The target was a SiaC family regulatory phosphoprotein domain-containing protein from Cytophagales.

Target sequence, possibly a single domain: MTQSFVSYPGPAYPQVAIDLNASNFTLQGDSFMLLADEFYGQLTQKLRTLLNSPQLKPPLHCHFDLDYYDTKSFKCIYNILSMLQGSGKKIEVHWKIHFQDYASLETAIDLQGDFPGLNFVFD

Starting nanobody, numbered sequentially like the target: QVQLVESGGGLVQAGGSLRLSCAASGRTFIIEVSGWFRQAPGKERESVAAILVNGGYTHYADSVKGRFTISRDNSKNTVYLQMNSLKPEDTAVYYCAANVVDPYNPWNFEDYWGQGTQVTVSS

Computed backbone of the complex, before any changes:
Amino acid sequence: MTQSFVSYPGPAYPQVAIDLNASNFTLQGDSFMLLADEFYGQLTQKLRTLLNSPQLKPPLHCHFDLDYYDTKSFKCIYNILSMLQGSGKKIEVHWKIHFQDYASLETAIDLQGDFPGLNFVFD
Amino acid sequence: QVQLVESGGGLVQAGGSLRLSCAASGRTFIIEVSGWFRQAPGKERESVAAILVNGGYTHYADSVKGRFTISRDNSKNTVYLQMNSLKPEDTAVYYCAANVVDPYNPWNFEDYWGQGTQVTVSS
């Protein structure tokens, strides 16, 4: 079954796409919405459902194609990465790097070090 | 501990303009994201605009793009919503909100909301 979930309406929400048949999750755009806990809480539950589907064909490809995000969004994403690692499933994390921004590269390297159970691919 | 106070609402004819202000005060804090929401009678609250304070990146609801501008004055801890070309459908209570980071405990995030200011656009 293939499903694509469009992002929640509102300023500064990223687009969300989940495709079970392709074993793919994408979070794309900017993330500095004020109701970050609500949005990412709902996203976490959708991802738990995906991880528990018998139709899932590992590895699950998780694309974090983010441009601008605030600290609260980053913490929410960090917690999602922790949940993905704790699932025991084969996960491939595609993390967008802004090569002209040393903080962006440093963040990606730090995440890879914090989550050795996830297979990071930097874009 | 942090208080957000809106001002600048009122009654205006269609085609007119208003500028809303949201002043933040309280203990030492860092505002990372500010935004404006509105709620018309019988409708759910909707996000209107958001600003990522670092870098000045902004997003707007489609219904207000090109007419509304969010901005900030960091020296006054104040966020503004300039509303031009107002329409009767812009009539609502406007709320400001902010994500606040405690600089001495950066993993502690708090969301604050103002009490709201009425904007009424007559035809």
């Amino acid at each position: 079954m293939t499903q694509s979930f469009v992002s929640y309406p509102g300023p500064a929400y990223p687009q969300v796409a989940i495709d079970l048949n392709a074993s793919n999750f994408t979070l794309q755009g900017d993330s500095f919405m004020l109701l970050a806990d609500e949005f990412y809480g709902q996203l976490t539950q959708k991802l738990r459902t995906l991880l528990n589907s018998p139709q899932l064909k590992p590895p699950l490809h998780c694309h974090f194609d983010l441009d601008y995000y605030d600290t609260k969004s980053f913490k929410c994403i960090y917690n999602i990465l922790s949940m993905l690692q704790g699932s025991g499933k084969k996960i491939e994390v595609h993390w967008k790097i802004h090569f002209q921004d040393y903080a962006s590269l440093e963040t990606a390297i730090d995440l890879q070090g914090d989550f050795p159970g996830l297979n990071f691919v930097f874009d | 501990q942090v208080q957000l106070v809106e001002s600048g609402g009122g009654l205006v004819q269609a085609g007119g303009s208003l500028r809303l202000s949201c002043a933040a005060s309280g203990r030492t804090f860092i505002i990372e994201v500010s935004g404006w929401f509105r709620q018309a009678p019988g409708k759910e609250r909707e996000s209107v605009a958001a600003i990522l304070v670092n870098g000045g990146y902004t997003h707007y609801a489609d219904s207000v793009k090109g007419r509304f501008t969010i901005s900030r004055d960091n020296s006054k801890n104040t966020v503004y919503l300039q509303m031009n070309s107002l329409k009767p459908e812009d009539t609502a209570v406007y709320y400001c909100a902010a994500n606040v980071v405690d600089p001495y405990n950066p993993w502690n995030f708090e969301d604050y909301w103002g009490q709201g200011t009425q904007v009424t656009v007559s035809s």

Nothing was measured experimentally; all structures and binding effects are computational predictions.

The first variant carried E32N in CDR1. Binder E32 had rested against target D70 and T71, hydrogen-bonding to the side chain and backbone of T71 despite the like charge of D70. The mutation was predicted to be highly detrimental, and the starting design remained the incumbent. The asparagine hydrogen-bonded to D70 but lost T71, while binder D111 lost its salt bridge to target K72. The glutamate's reach to T71 probably mattered more than relief from charge repulsion.

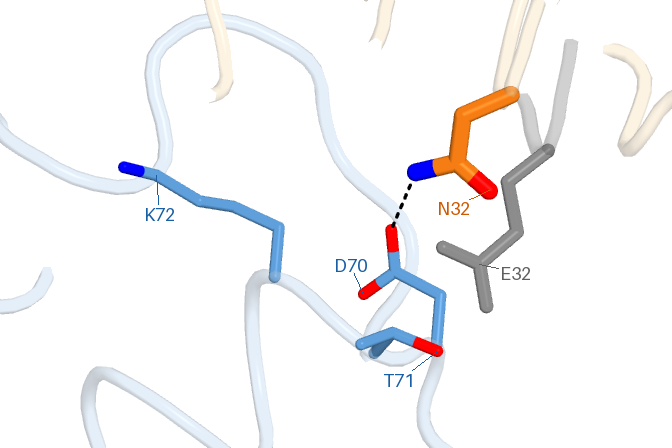
E32N is shown beside target D70, T71 and K72, with the old side chain gray, the new one orange and target residues blue. Here and below, any dashes link polar atoms that lie close in one sampled model; a bond that most other predictions lack is treated as absent in the text.

N99R altered a CDR3 residue that had touched only target L34. With it applied, predicted binding was enhanced, and the variant became the incumbent. The arginine retained L34, hydrogen-bonded to the target backbone at M33 and L34, and formed a salt bridge with D70. It also lay against the like-charged K72, whose salt bridge to binder D111 disappeared. A long, positive side chain able to reach both backbone and carboxylate apparently outweighed these costs.

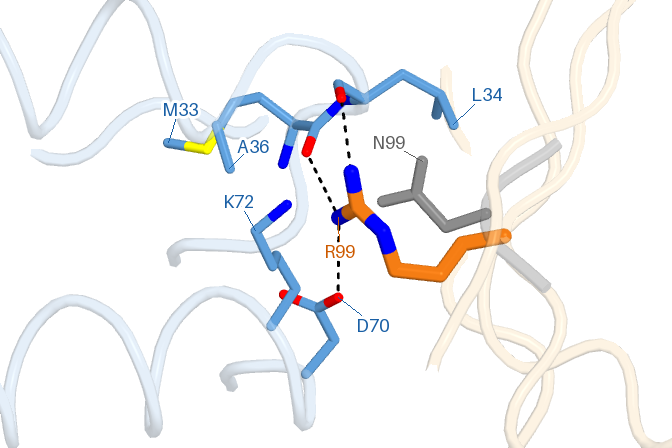
N99R is shown with target M33, L34, A36, D70 and K72.

V33D+L52I changed CDR1 and CDR2 together. Both original residues had contacted target F32 and D70, and binder V33 also met target L34. The variant's predicted affinity was far lower than the incumbent's, and no reliable binding pose emerged. An aspartate between hydrophobic groups and another acid was a plausible cause, although the isoleucine's effect could not be separated.

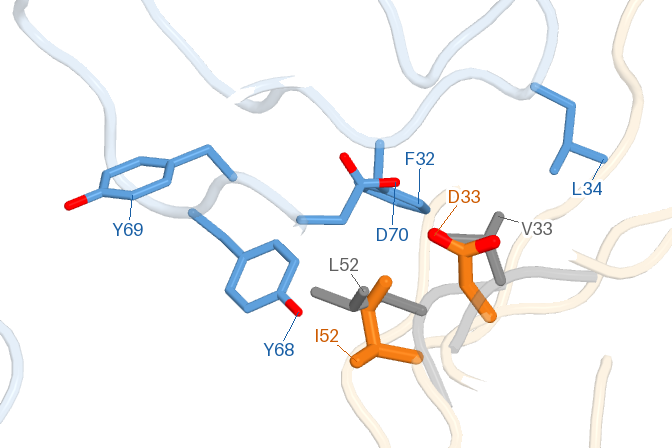
V33D+L52I is shown with target F32, L34, Y68, Y69 and D70.

R99D reversed the charge of the binder residue that linked target D70 to the backbone of M33 and L34. The computed verdict was strongly unfavorable, and the nanobody could not be placed with confidence. Aspartate cannot donate the arginine's hydrogen bonds and would presumably repel D70.

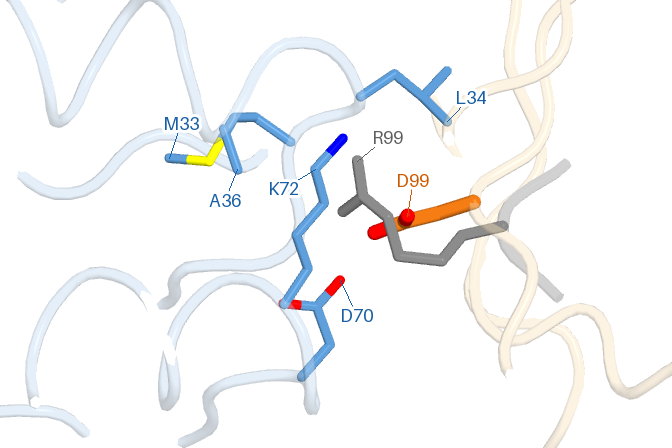
R99D is shown with target M33, L34, A36, D70 and K72.

In V33M+F109N, the valine lying against target F32, L34 and D70 was replaced along with a CDR3 phenylalanine covering target T71, K72 and K75. With both mutations applied, modelled binding was greatly reduced. The methionine kept only L34, the asparagine kept only K72, and binder L52 lost target D70. Poorer packing around F32, D70 and T71 may have been responsible, but neither mutation was tested alone.

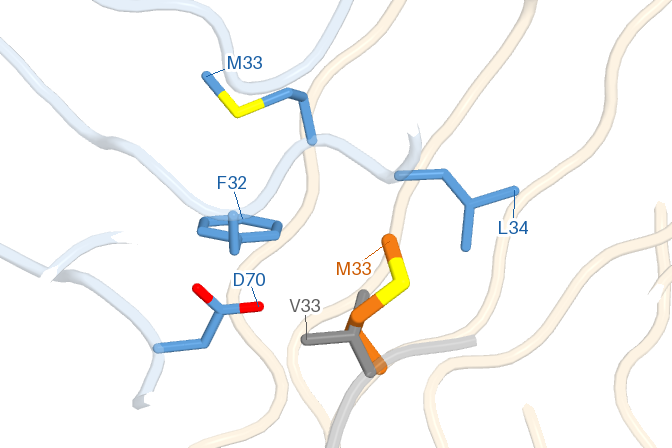
The V33M mutation is shown with target F32, M33, L34 and D70.

G55A added a methyl group to a CDR2 residue that had no persistent contact with the target. Predicted affinity was higher than the incumbent's, so the mutation was carried forward alongside N99R. The alanine made no stable contact either, leaving the gain unexplained by the interface. It may have restricted the loop's flexibility.

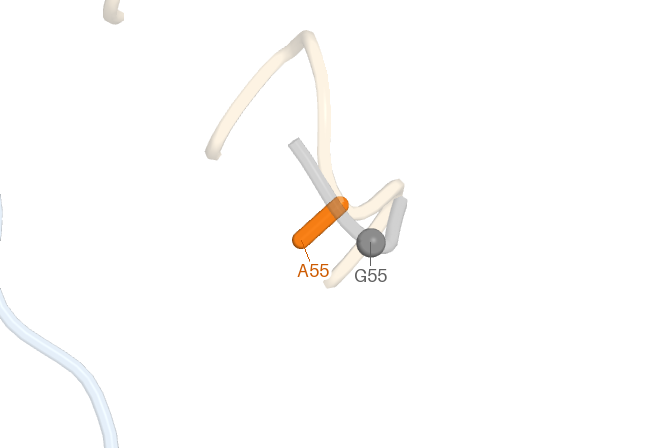
G55A is shown with no target residue near enough to be drawn.

Y57V+F109T removed two aromatic rings. Binder Y57, in CDR2, had lain against target F32 and Y68 and hydrogen-bonded to the latter, while binder F109 had covered target T71, K72 and K75. The pair was predicted to be beneficial and became part of the incumbent. The valine still met F32 and Y68, and the threonine retained only T71. Binder A55 now reached Y68 and binder W107 gained a backbone hydrogen bond to K75, although binder V33 lost target L34. The smaller side chains perhaps let the loops settle closer, but neither could be credited individually.

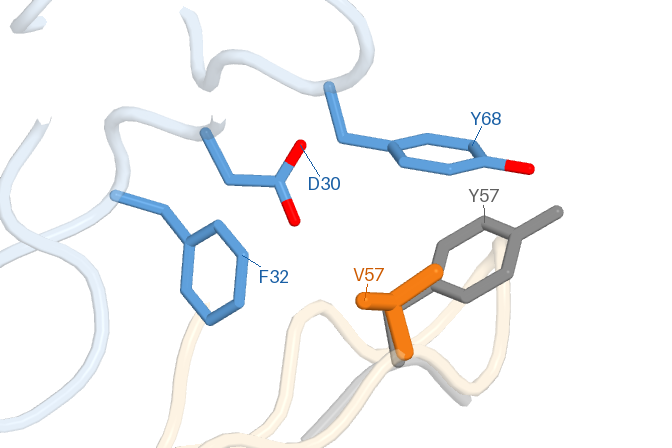
The Y57V mutation is shown with target D30, F32 and Y68.

G35L+L52Y enlarged a CDR1 glycine that only grazed target L34 and a CDR2 leucine that contacted target F32, Y68 and D70. With these applied, binding was expected to be roughly maintained, and the incumbent was kept. The new leucine leaned on L34, and the tyrosine added Y69, including a hydrogen bond to its backbone. However, binder V57 lost target F32, and binder A97 and R99 lost their packing against target L34. The added bulk seemed to trade old contacts for new ones.

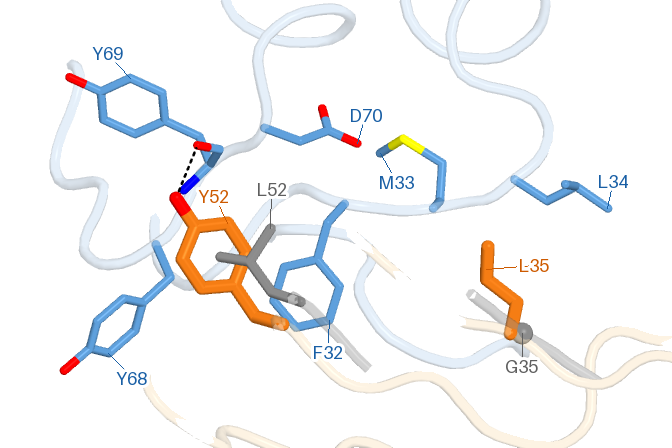
G35L+L52Y is shown with target F32, M33, L34, Y68, Y69 and D70.

A98I changed a CDR3 alanine that had only marginal contact with target L34. The variant's predicted affinity was about the same as the incumbent's, and it was not adopted. The isoleucine came no closer to engaging L34, suggesting that this side chain contributed little to the interface.

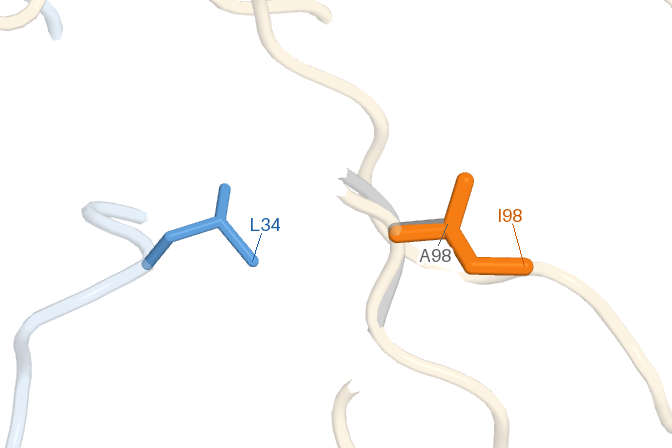
A98I is shown with target L34.

A98P placed proline at the same position on the fringe of target L34. The computed effect was negligible, and alanine was retained. The proline had no lasting target contact. Binder D111 regained its salt bridge to target K72, while binder L52, A61 and R99 lost packing against target D70, P11 and L34, respectively. These shifts may have offset one another.

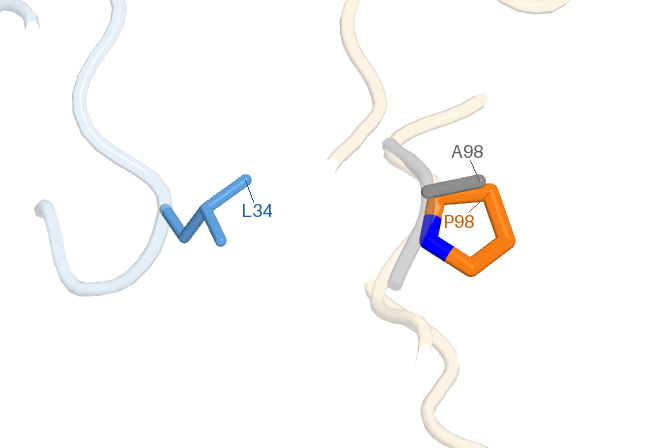
A98P is shown with target L34.

E32M+R99W replaced the glutamate bonded to target T71 and the arginine bonded to target D70, M33 and L34. With both applied, predicted binding was sharply reduced, and no dependable pose was found. Neither hydrophobic replacement could be expected to reproduce that polar network, though their separate costs were unknown.

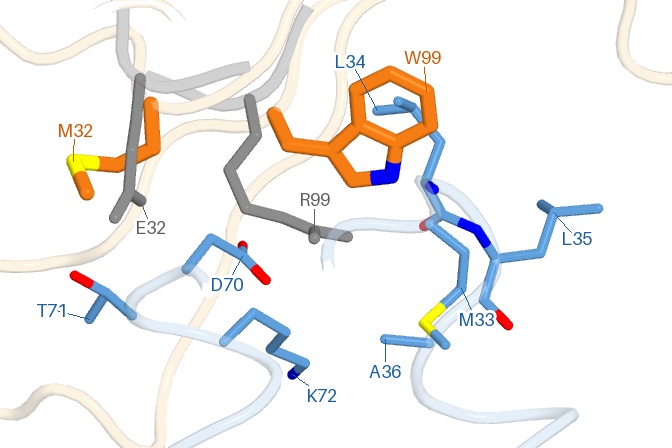
E32M+R99W is overlaid on the earlier design's pose, with target M33, L34, L35, A36, D70, T71 and K72.

I51P+R99W combined the same replacement of the arginine at target D70 with a mutation in CDR2, where binder I51 had only brushed target F32. Predicted affinity fell far below the incumbent's, again without a credible pose. Loss of the salt bridge was a likely contributor, but proline could also have distorted the strand leading into the CDR2 loop.

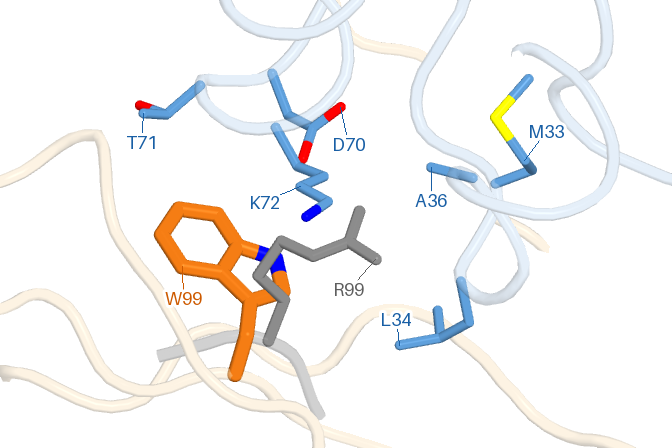
The R99W mutation is overlaid on the earlier design's pose, with target M33, L34, A36, D70, T71 and K72.

V57I slightly lengthened the binder side chain resting on target F32 and Y68. The mutation was predicted to be inconsequential and was not carried forward. Isoleucine met the same rings, so the extra carbon apparently added little.

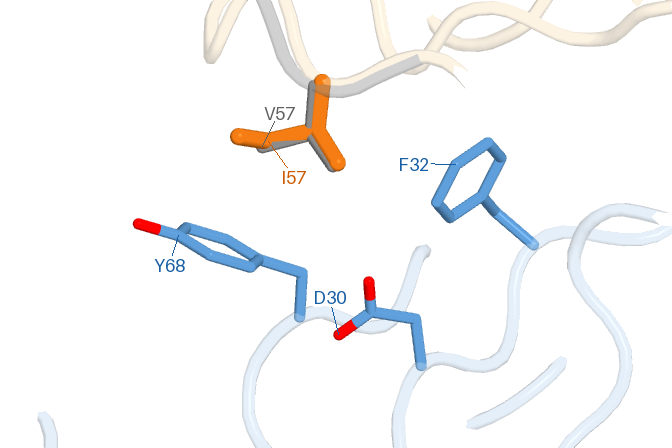
V57I is shown with target D30, F32 and Y68.

L52I+T109A altered the leucine against target F32, Y68 and D70 and the threonine against target T71. With this pair applied, modelled binding was much weaker. The isoleucine lost Y68 and the alanine made no consistent contact, although binder V33 recovered target L34 and binder H59 gained a hydrogen bond to the backbone of target A12. The loss of Y68, of T71, or of both could have accounted for the decline.

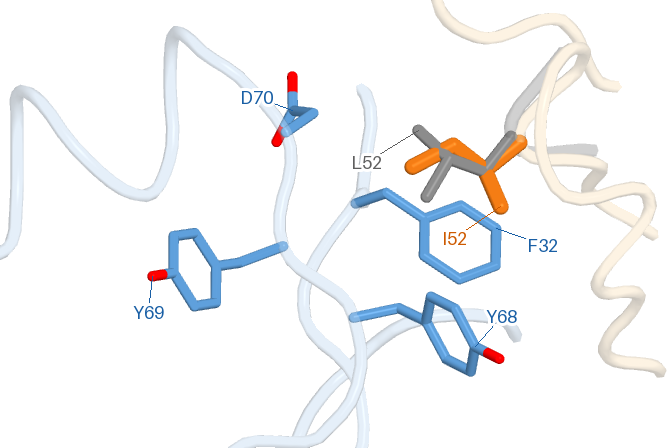
The L52I mutation is shown with target F32, Y68, Y69 and D70.

V33D+I51L changed the valine contacting target F32 and D70 and the isoleucine at the edge of F32. The variant's predicted affinity was far lower than the incumbent's, and its pose was uncertain. The resemblance to V33D+L52I pointed to the aspartate beside D70, although V33D was never examined alone.

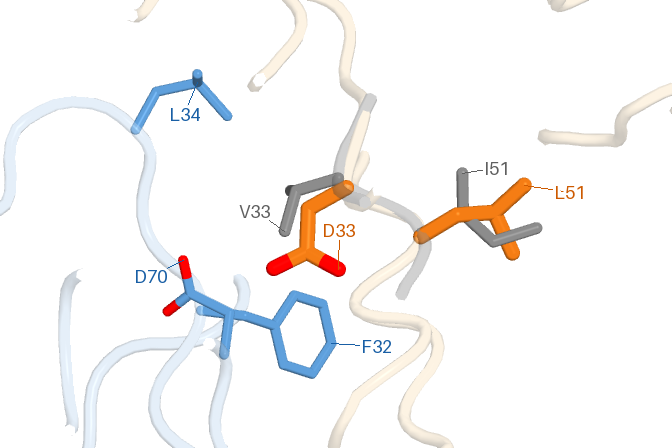
V33D+I51L is overlaid on the earlier design's pose, with target F32, L34 and D70.

The best design was therefore G55A+Y57V+N99R+F109T, which had a confidently modelled interface and was predicted to bind far better than the starting nanobody.

Final sequence: QVQLVESGGGLVQAGGSLRLSCAASGRTFIIEVSGWFRQAPGKERESVAAILVNAGVTHYADSVKGRFTISRDNSKNTVYLQMNSLKPEDTAVYYCAARVVDPYNPWNTEDYWGQGTQVTVSS

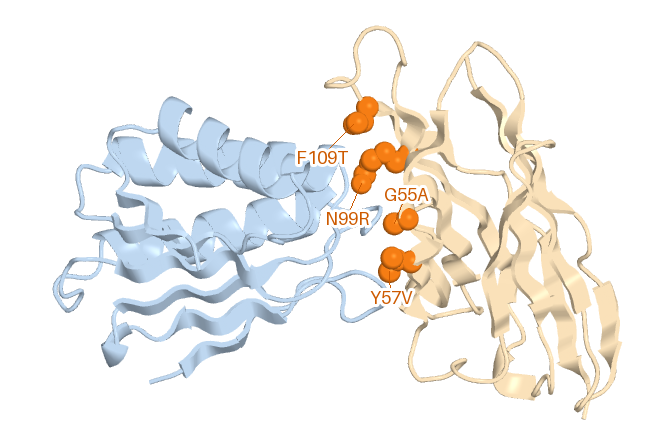
The whole final complex is shown with the target pale blue, the binder pale orange and the side chains that differ from the start as orange spheres.

Overall, the predictions favored polar anchors within a closely fitted hydrophobic surface. The clearest preferences were for arginine at binder position 99, pairing with target D70 and the backbone of M33 and L34, and glutamate at binder position 32, bonding to target T71. Around target F32 and Y68, they favored the compact nonpolar binder residues V33, L52, A55 and V57, with isoleucine equally acceptable at 57. Binder position 109 needed no aromatic ring, and every incumbent kept it in contact with target T71. Binder H59 against target P11, A12, D30 and F32, F37 and A97 against target L34, and W107 against target F74 and K75 also supported the interface, but were never varied.

The predictions argued against introducing aspartate near target D70 and against giving up either polar anchor. Methionine at binder position 33, isoleucine at 52, mutations at 51, and asparagine or alanine at 109 appeared only in unfavorable pairs and remained suspect. Extra bulk at binder position 98, or at 35 and 52 together, brought no predicted gain.